# Interface mutations in a minibinder against the XerC core-binding domain

The target is the core-binding (CB) domain of the tyrosine recombinase XerC from Bacillus licheniformis.

Target sequence: ANVKNFLTLFIEYLQIEKNYSKYTIVGYISSIEDFERFLHVQGIKGFEDVTYPDVRIFLTEAHEKGLTRRTISKKISALRSFYKFLL

Starting binder sequence: MSRKEFLNLLFSLLDQGYSPEQIVEMIDNGEIEVSDENRAYVVFLYIDGEAGASVEEIKEFFEQ

Structure prediction before any mutation:
């Protein structure tokens, strides 16, 4: 499935069903786009092909780049919301 | 193992006090066999563990 299409539907979900603030939604989008870019670099074609070690590596690389605990926590929250939406 | 059987096992382990990290380790060690159809649930479990989710939150995550 096309990652861009799922992200569009996810944004609508956050806006309409969850009524999240624009600030929260922007943060979630940024985190999911970062994850999408990571998947592209790894050669992983879609979210359905992701394994838990891939997610572990993504988060480990964020730590190695010096991202704050707060920023990493935001990435985790965004991923949690996104995968819940995908189910 | 079927999706329903896997989720039942997962919920049972969580109720027994196993953490998401311990369950993922059991899968890594081969103590729990995971079919291709259930691999996504392992990803979800890992994410919830990283989020610090409670047993109730994890169960809700899989039931939605």
């Amino acid at each position: 499935a096309n990652v861009k299409n799922f992200l569009t539907l996810f944004i609508e979900y956050l806006q309409i069903e969850k009524n999240y603030s624009k600030y929260t939604i922007v943060g979630y989008i940024s985190s999911i786009e970062d994850f999408e870019r990571f998947l592209h670099v790894q050669g992983i074609k879609g979210f359905e092909d992701v394994t838990y070690p891939d997610v572990r590596i993504f988060l480990t690389e964020a730590h190695e780049k010096g991202l704050t605990r707060r920023t990493i926590s935001k990435k985790i929250s965004a991923l949690r919301s996104f995968y819940k939406f995908l189910l | 193992m079927s999706r329903k059987e896997f989720l039942n096992l997962l919920f049972s382990l969580l109720d027994q006090g196993y953490s998401p990290e311990q369950i993922v380790e059991m899968i890594d060690n081969g103590e729990i066999e995971v079919s291709d159809e259930n691999r996504a649930y392992v990803v979800f479990l890992y994410i919830d563990g990283e989020a610090g989710a409670s047993v109730e939150e994890i169960k809700e995550f899989f039931e939605q």

All structures and mutational effects described here are computed predictions, and none has been confirmed by experiment.

## Binder helix 3 and its surroundings

The first mutant, D36K/D48N, ranks higher than the starting design and becomes the incumbent, the design on which further mutations are made. In binder helix 3, Asp36 has no stable target contact, whereas Lys36 forms a salt bridge with target Asp49. Further along the helix, Asn48 gives up the salt bridge from Asp48 to target Arg80 but still rests against that arginine. The new charge pair plausibly outweighs the lost one, although the two mutations are not tested separately.

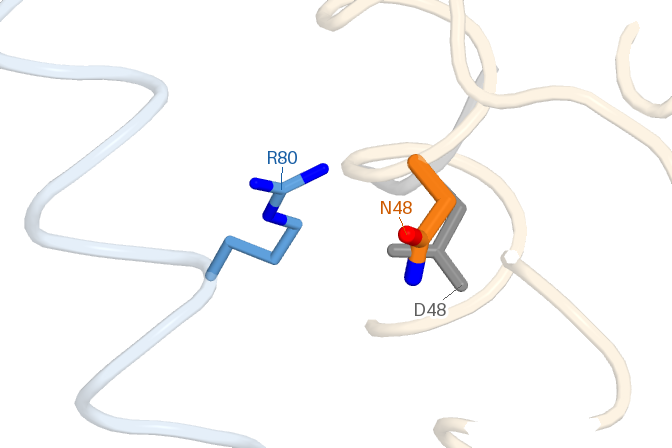
D48N beside target Arg80, with the old side chain in gray, the new one in orange and the target residue in blue. These views use one predicted model apiece and draw its polar contacts as dashes; the text counts only contacts that most of the models share.

R39Q/E50H is predicted to bind more weakly than the incumbent and is set aside. Binder Arg39 only grazes target Asp49, Val50 and Thr51, while Gln39 settles against Thr51. His50 keeps the contact of binder Glu50 with target Ile76 and adds target Leu59, and binder Asn48 gains a hydrogen bond to target Arg80. These added contacts do not explain the decline, which may instead reflect the removal of two charges from helix 3.

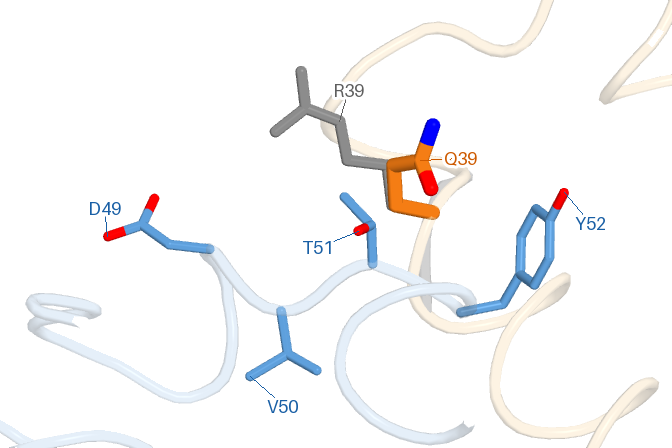
R39Q with target Asp49, Val50, Thr51 and Tyr52.

For I47R, the predicted effect is strongly negative. In the incumbent, Ile47 of helix 3 lies against target Leu79, Arg80 and Tyr83. The mutant cannot be placed reliably on the target, so its contacts are unknown. A long, positively charged side chain is probably a poor match for a largely nonpolar patch that already holds an arginine.

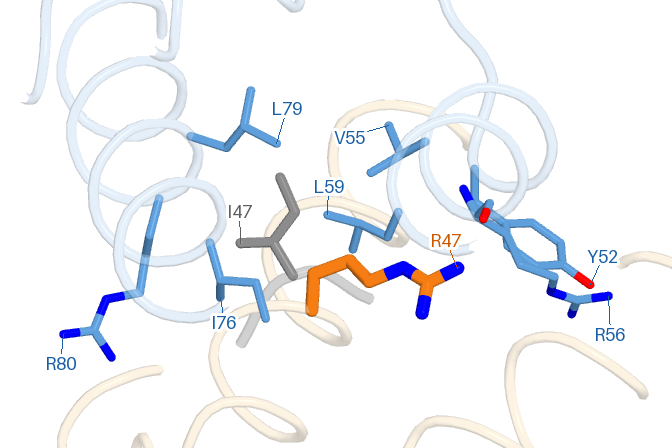
I47R, overlaid on the incumbent's pose, among target residues including Val55, Leu59, Ile76, Leu79 and Arg80.

V43W/Q64F ranks far lower than the incumbent. Binder Val43 sits among target Val50, Thr51, Tyr52 and Tyr83, while Gln64, at the binder's C-terminus, only brushes target Lys84. The mutant has no dependable binding mode. Crowding by tryptophan in a site that accommodates valine is the likelier cause, but a contribution from Phe64 cannot be excluded.

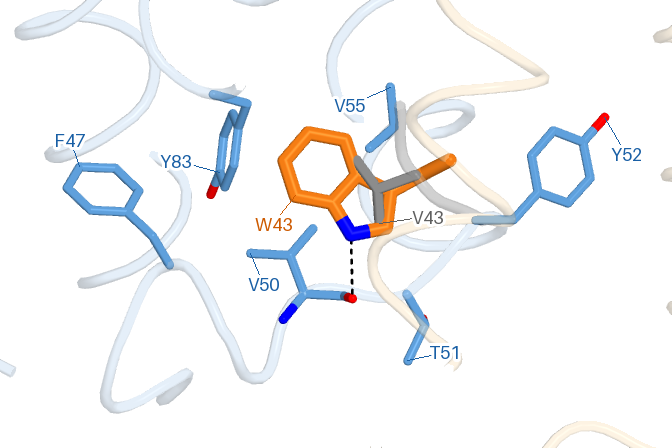
V43W with target Phe47, Val50, Thr51, Tyr52, Val55 and Tyr83.

A51L leaves the ranking essentially unchanged and is not carried forward. Ala51 in binder helix 3 contacts target Arg80, and leucine also reaches target Ile76. Elsewhere, binder Ala40 meets target Tyr83, binder Val43 meets target Val55, and binder Asn48 hydrogen bonds to target Arg80, while binder Phe61 leaves target Lys84. There appears to be room for a larger side chain here, but no net benefit from leucine.

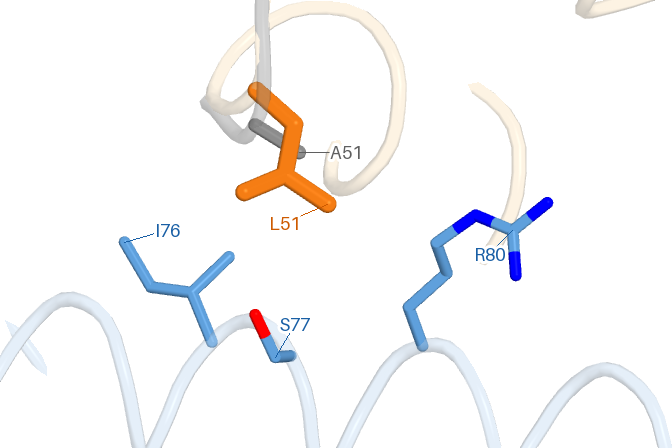
A51L with target Ile76, Ser77 and Arg80.

The R39A/V43E mutant is predicted to bind much more weakly. It shortens binder Arg39, which skims the target at Asp49, Val50 and Thr51, and puts a carboxylate where binder Val43 nestles between target residues including Tyr52 and Tyr83. The resulting complex is too uncertain to interpret. The cost of burying a charge is a reasonable explanation, and together with the tryptophan mutant it suggests that position 43 suits a compact nonpolar residue, though neither mutation is isolated.

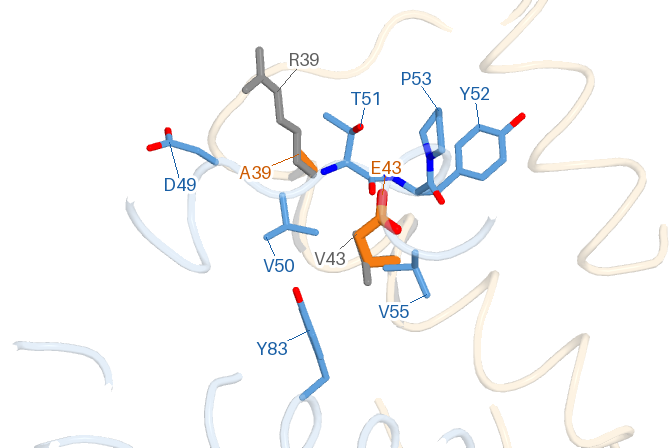
R39A/V43E, overlaid on the incumbent's pose, near target residues including Asp49, Val50, Thr51, Tyr52 and Tyr83.

## The target helix from Ile76 to Lys84

With E60S/F61Y, in binder helix 4, the predicted effect is neutral, and the incumbent stays. Neither glutamate nor serine at position 60 makes a lasting target contact. Tyr61 lies against target Arg80 and Lys84, as Phe61 does, and adds a backbone hydrogen bond with Lys84. That bond may offer little over the hydrogen bonds otherwise available from water.

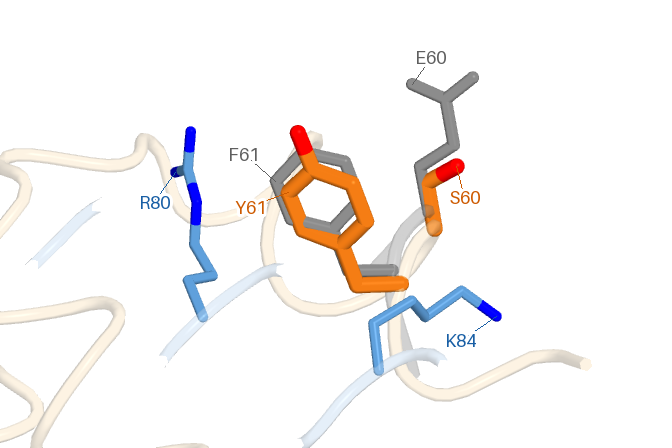
E60S/F61Y with target Arg80 and Lys84.

I47A/A51M has a large negative predicted effect. Binder Ala47 retains contact with target Arg80 but no longer reaches Leu79 or Tyr83, while binder Met51 spreads over target Ile76, Ser77 and Arg80. As with A51L, binder Ala40 and Val43 gain contacts with target Tyr83 and Val55, respectively, and binder Phe61 loses target Lys84. Since leucine is tolerated at position 51, the missing bulk of Ile47 is the more likely cause, although methionine may carry its own penalty.

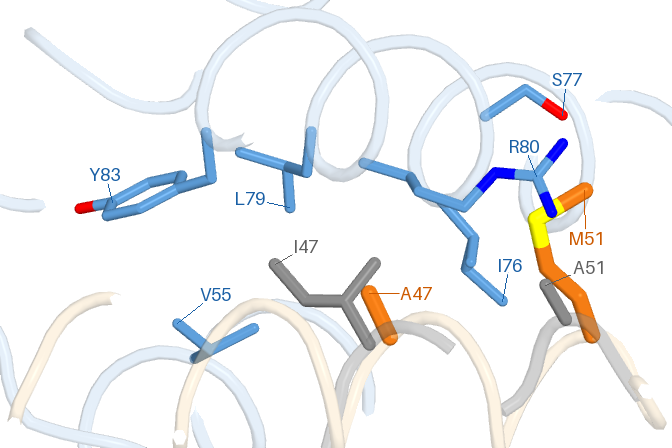
I47A/A51M with target Val55, Ile76, Ser77, Leu79, Arg80 and Tyr83.

The double mutation I47P/E50G ranks far lower. It removes both the binder isoleucine that meets target Leu79, Arg80 and Tyr83 and the glutamate that meets target Ile76, and no trustworthy arrangement of the complex emerges. Proline and glycine both tend to destabilize helices, so damage to helix 3 may compound the loss of the side chains.

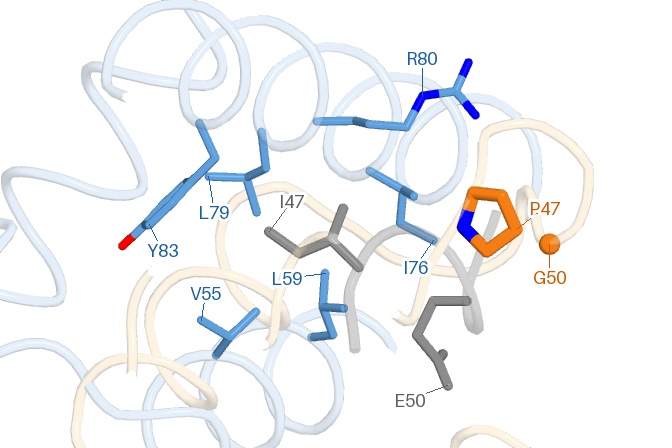
I47P/E50G, overlaid on the incumbent's pose, with target Val55, Leu59, Ile76, Leu79, Arg80 and Tyr83.

## Around target Asp49 and Tyr52

V24L is predicted to bind more tightly and joins D36K/D48N in the incumbent. Both valine and leucine at this position in binder helix 2 contact target Tyr52. With the partner unchanged, the gain presumably comes from the longer aliphatic side chain fitting more closely against the aromatic ring.

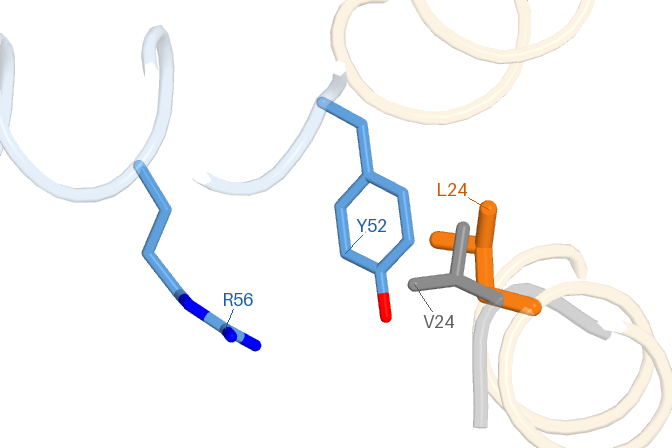
V24L with target Tyr52 and Arg56.

The predicted effect of R39E/E50T is negative, and neither mutation is kept. Binder Arg39 now rests on target Thr51, whereas Glu39 makes only glancing contact with target Val50 and Thr51. Binder Thr50 engages target Ile76 more fully than Glu50 does, and binder Asn48 gains a hydrogen bond to target Arg80. Glu39 may be repelled by nearby target Asp49. As with R39Q/E50H, however, the loss cannot be assigned to either position.

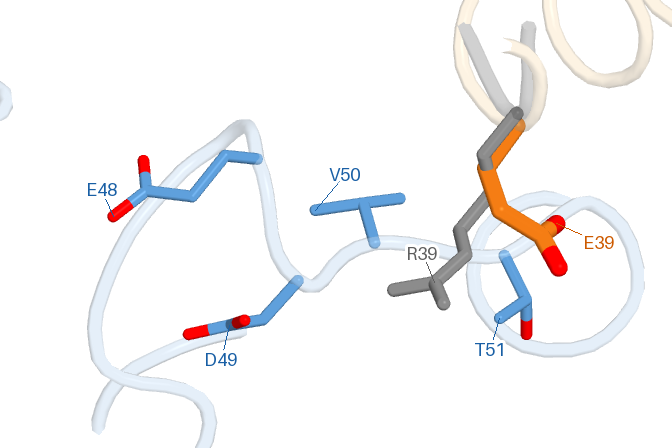
R39E with target Glu48, Asp49, Val50 and Thr51.

D28E/E57D ranks higher, and both mutations pass into the incumbent. Glu28 in binder helix 2 lies against target Tyr52 and hydrogen bonds to it, just as Asp28 does. Position 57 in helix 4 has no persistent target contact before or after. Binder Asn48 gains a hydrogen bond to target Arg80, while binder Phe61 loses its contact with that residue. The extra methylene of Glu28 may let its carboxylate meet the tyrosine with less strain.

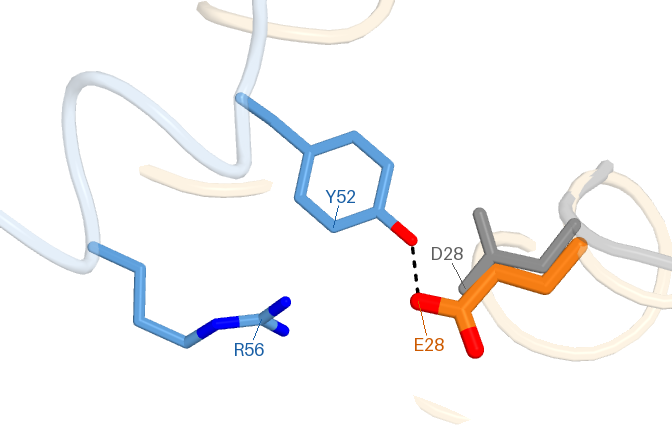
D28E with target Tyr52 and Arg56.

K36D/A51M is predicted to bind far more weakly than the incumbent. Restoring binder Asp36 removes the salt bridge to target Asp49, while binder Met51 firms up the marginal contacts of Ala51 with target Ile76 and Arg80. Binder Arg39 gains a hydrogen bond to the backbone of target Glu48, binder Phe61 returns to target Arg80, and binder Glu50 loses target Ile76. The broken charge pair is an explanation consistent with the first mutant, but Met51 also occurs in the low-ranking I47A/A51M and may share responsibility.

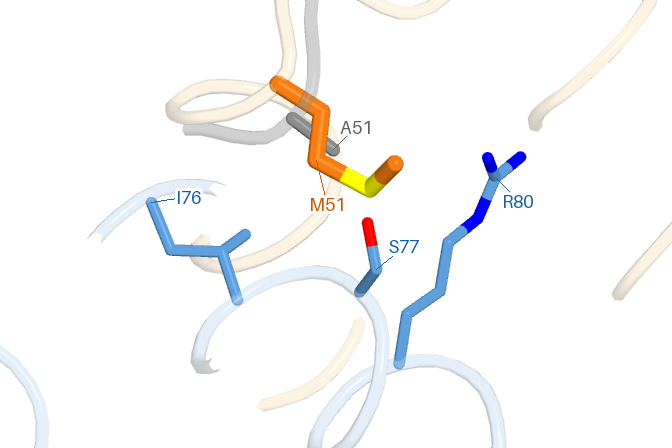
A51M with target Ile76, Ser77 and Arg80.

The single mutation E28D ranks much lower. Binder Asp28 preserves both the hydrogen bond and the packing with target Tyr52, so the contacts alone do not account for the drop. Because binder Asp57 is retained, this comparison isolates side-chain length at position 28 and supports Glu28 as the source of the gain from D28E/E57D.

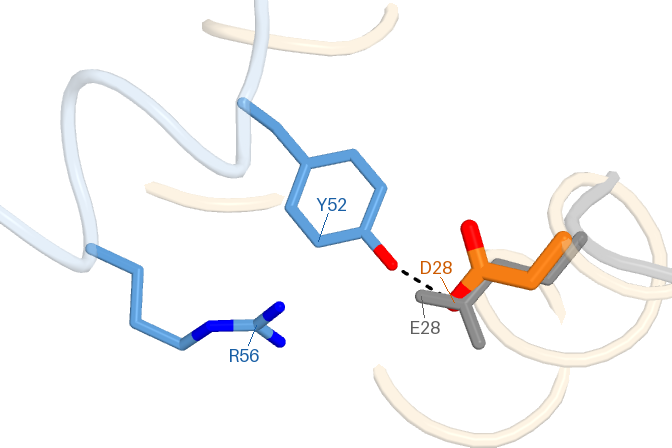
E28D with target Tyr52 and Arg56.

For L24Y, the predicted effect is large and negative. Binder Tyr24 contacts target Tyr52 just as leucine does, leaving no obvious lost interaction. Leucine outranks both the smaller valine and the larger tyrosine, which suggests a preference for intermediate size. A rigid ring with a polar hydroxyl may fit this space poorly.

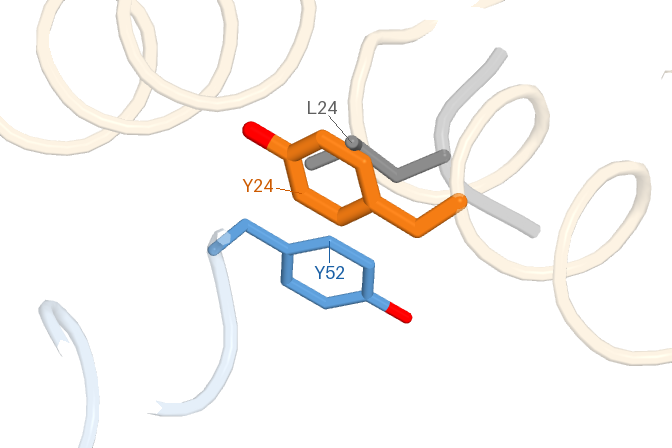
L24Y beside target Tyr52.

## Around target Tyr83 and Leu87

A40F is predicted to bind much more weakly and is not retained. Ala40 in binder helix 3 is only just within reach of target Tyr83 and Leu87, and phenylalanine makes full contact with both. Binder Phe61 also regains target Arg80, but the salt bridge between binder Lys36 and target Asp49 disappears. The bulky ring, one helical turn from Lys36, may shift the helix enough to separate that pair.

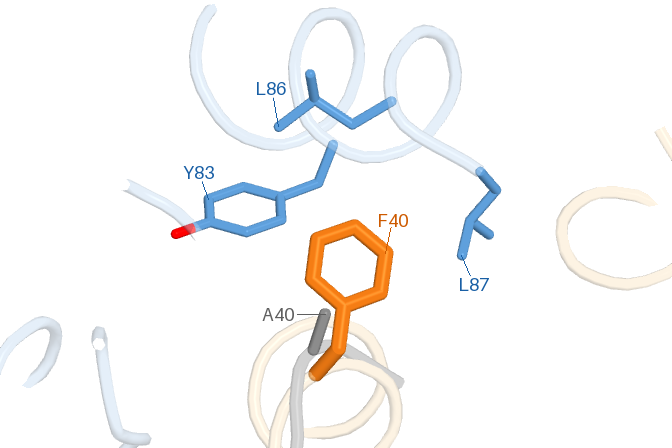
A40F with target Tyr83, Leu86 and Leu87.

## The interface as a whole

The best design carries V24L/D28E/D36K/D48N/E57D. It ranks far higher than the starting design, and its interface is predicted with confidence.

Final binder sequence: MSRKEFLNLLFSLLDQGYSPEQILEMIENGEIEVSKENRAYVVFLYINGEAGASVEDIKEFFEQ

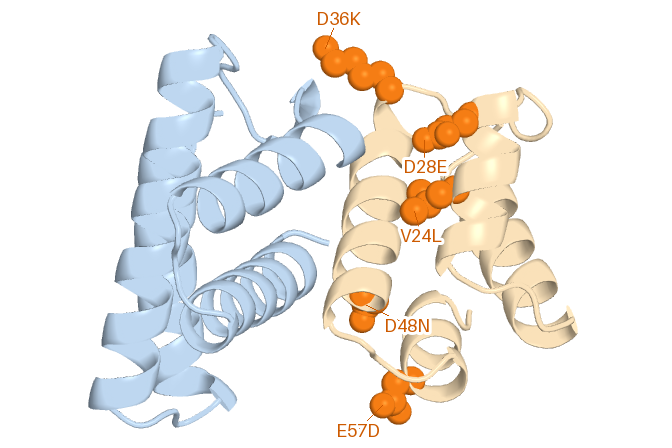
The final complex, with the target in pale blue, the binder in pale orange and the side chains that differ from the start as orange spheres.

The predictions favor a nonpolar face on binder helix 3. Compact Val43 sits among target Val50, Thr51, Tyr52 and Tyr83, and Ile47 covers target Leu79, Arg80 and Tyr83. Binder Tyr41, Val42, Phe44 and Tyr46 extend this surface, although their preferences are untested. In helix 4, Phe61 ends up against target Leu87, and tyrosine appears tolerated there in an earlier background.

Around this core, the predictions favor a medium-sized aliphatic residue, Leu24, and the longer acidic residue, Glu28, against target Tyr52. They also favor designs with a positive charge at binder position 36 opposite target Asp49. Binder Asn48 hydrogen bonds to target Arg80, but neither it nor Asp57 is shown to help on its own.

The lower-ranking mutants argue against charge, truncation or proline at binder position 47, against bulk or charge at 43, and against replacing Arg39 and Glu50 together, with the caution that most of this evidence comes from paired mutations. Single mutants argue against aromatic rings at 24 and 40. Overall, the predictions favor side chains matched to their sites in size and charge over those that simply touch more of the target.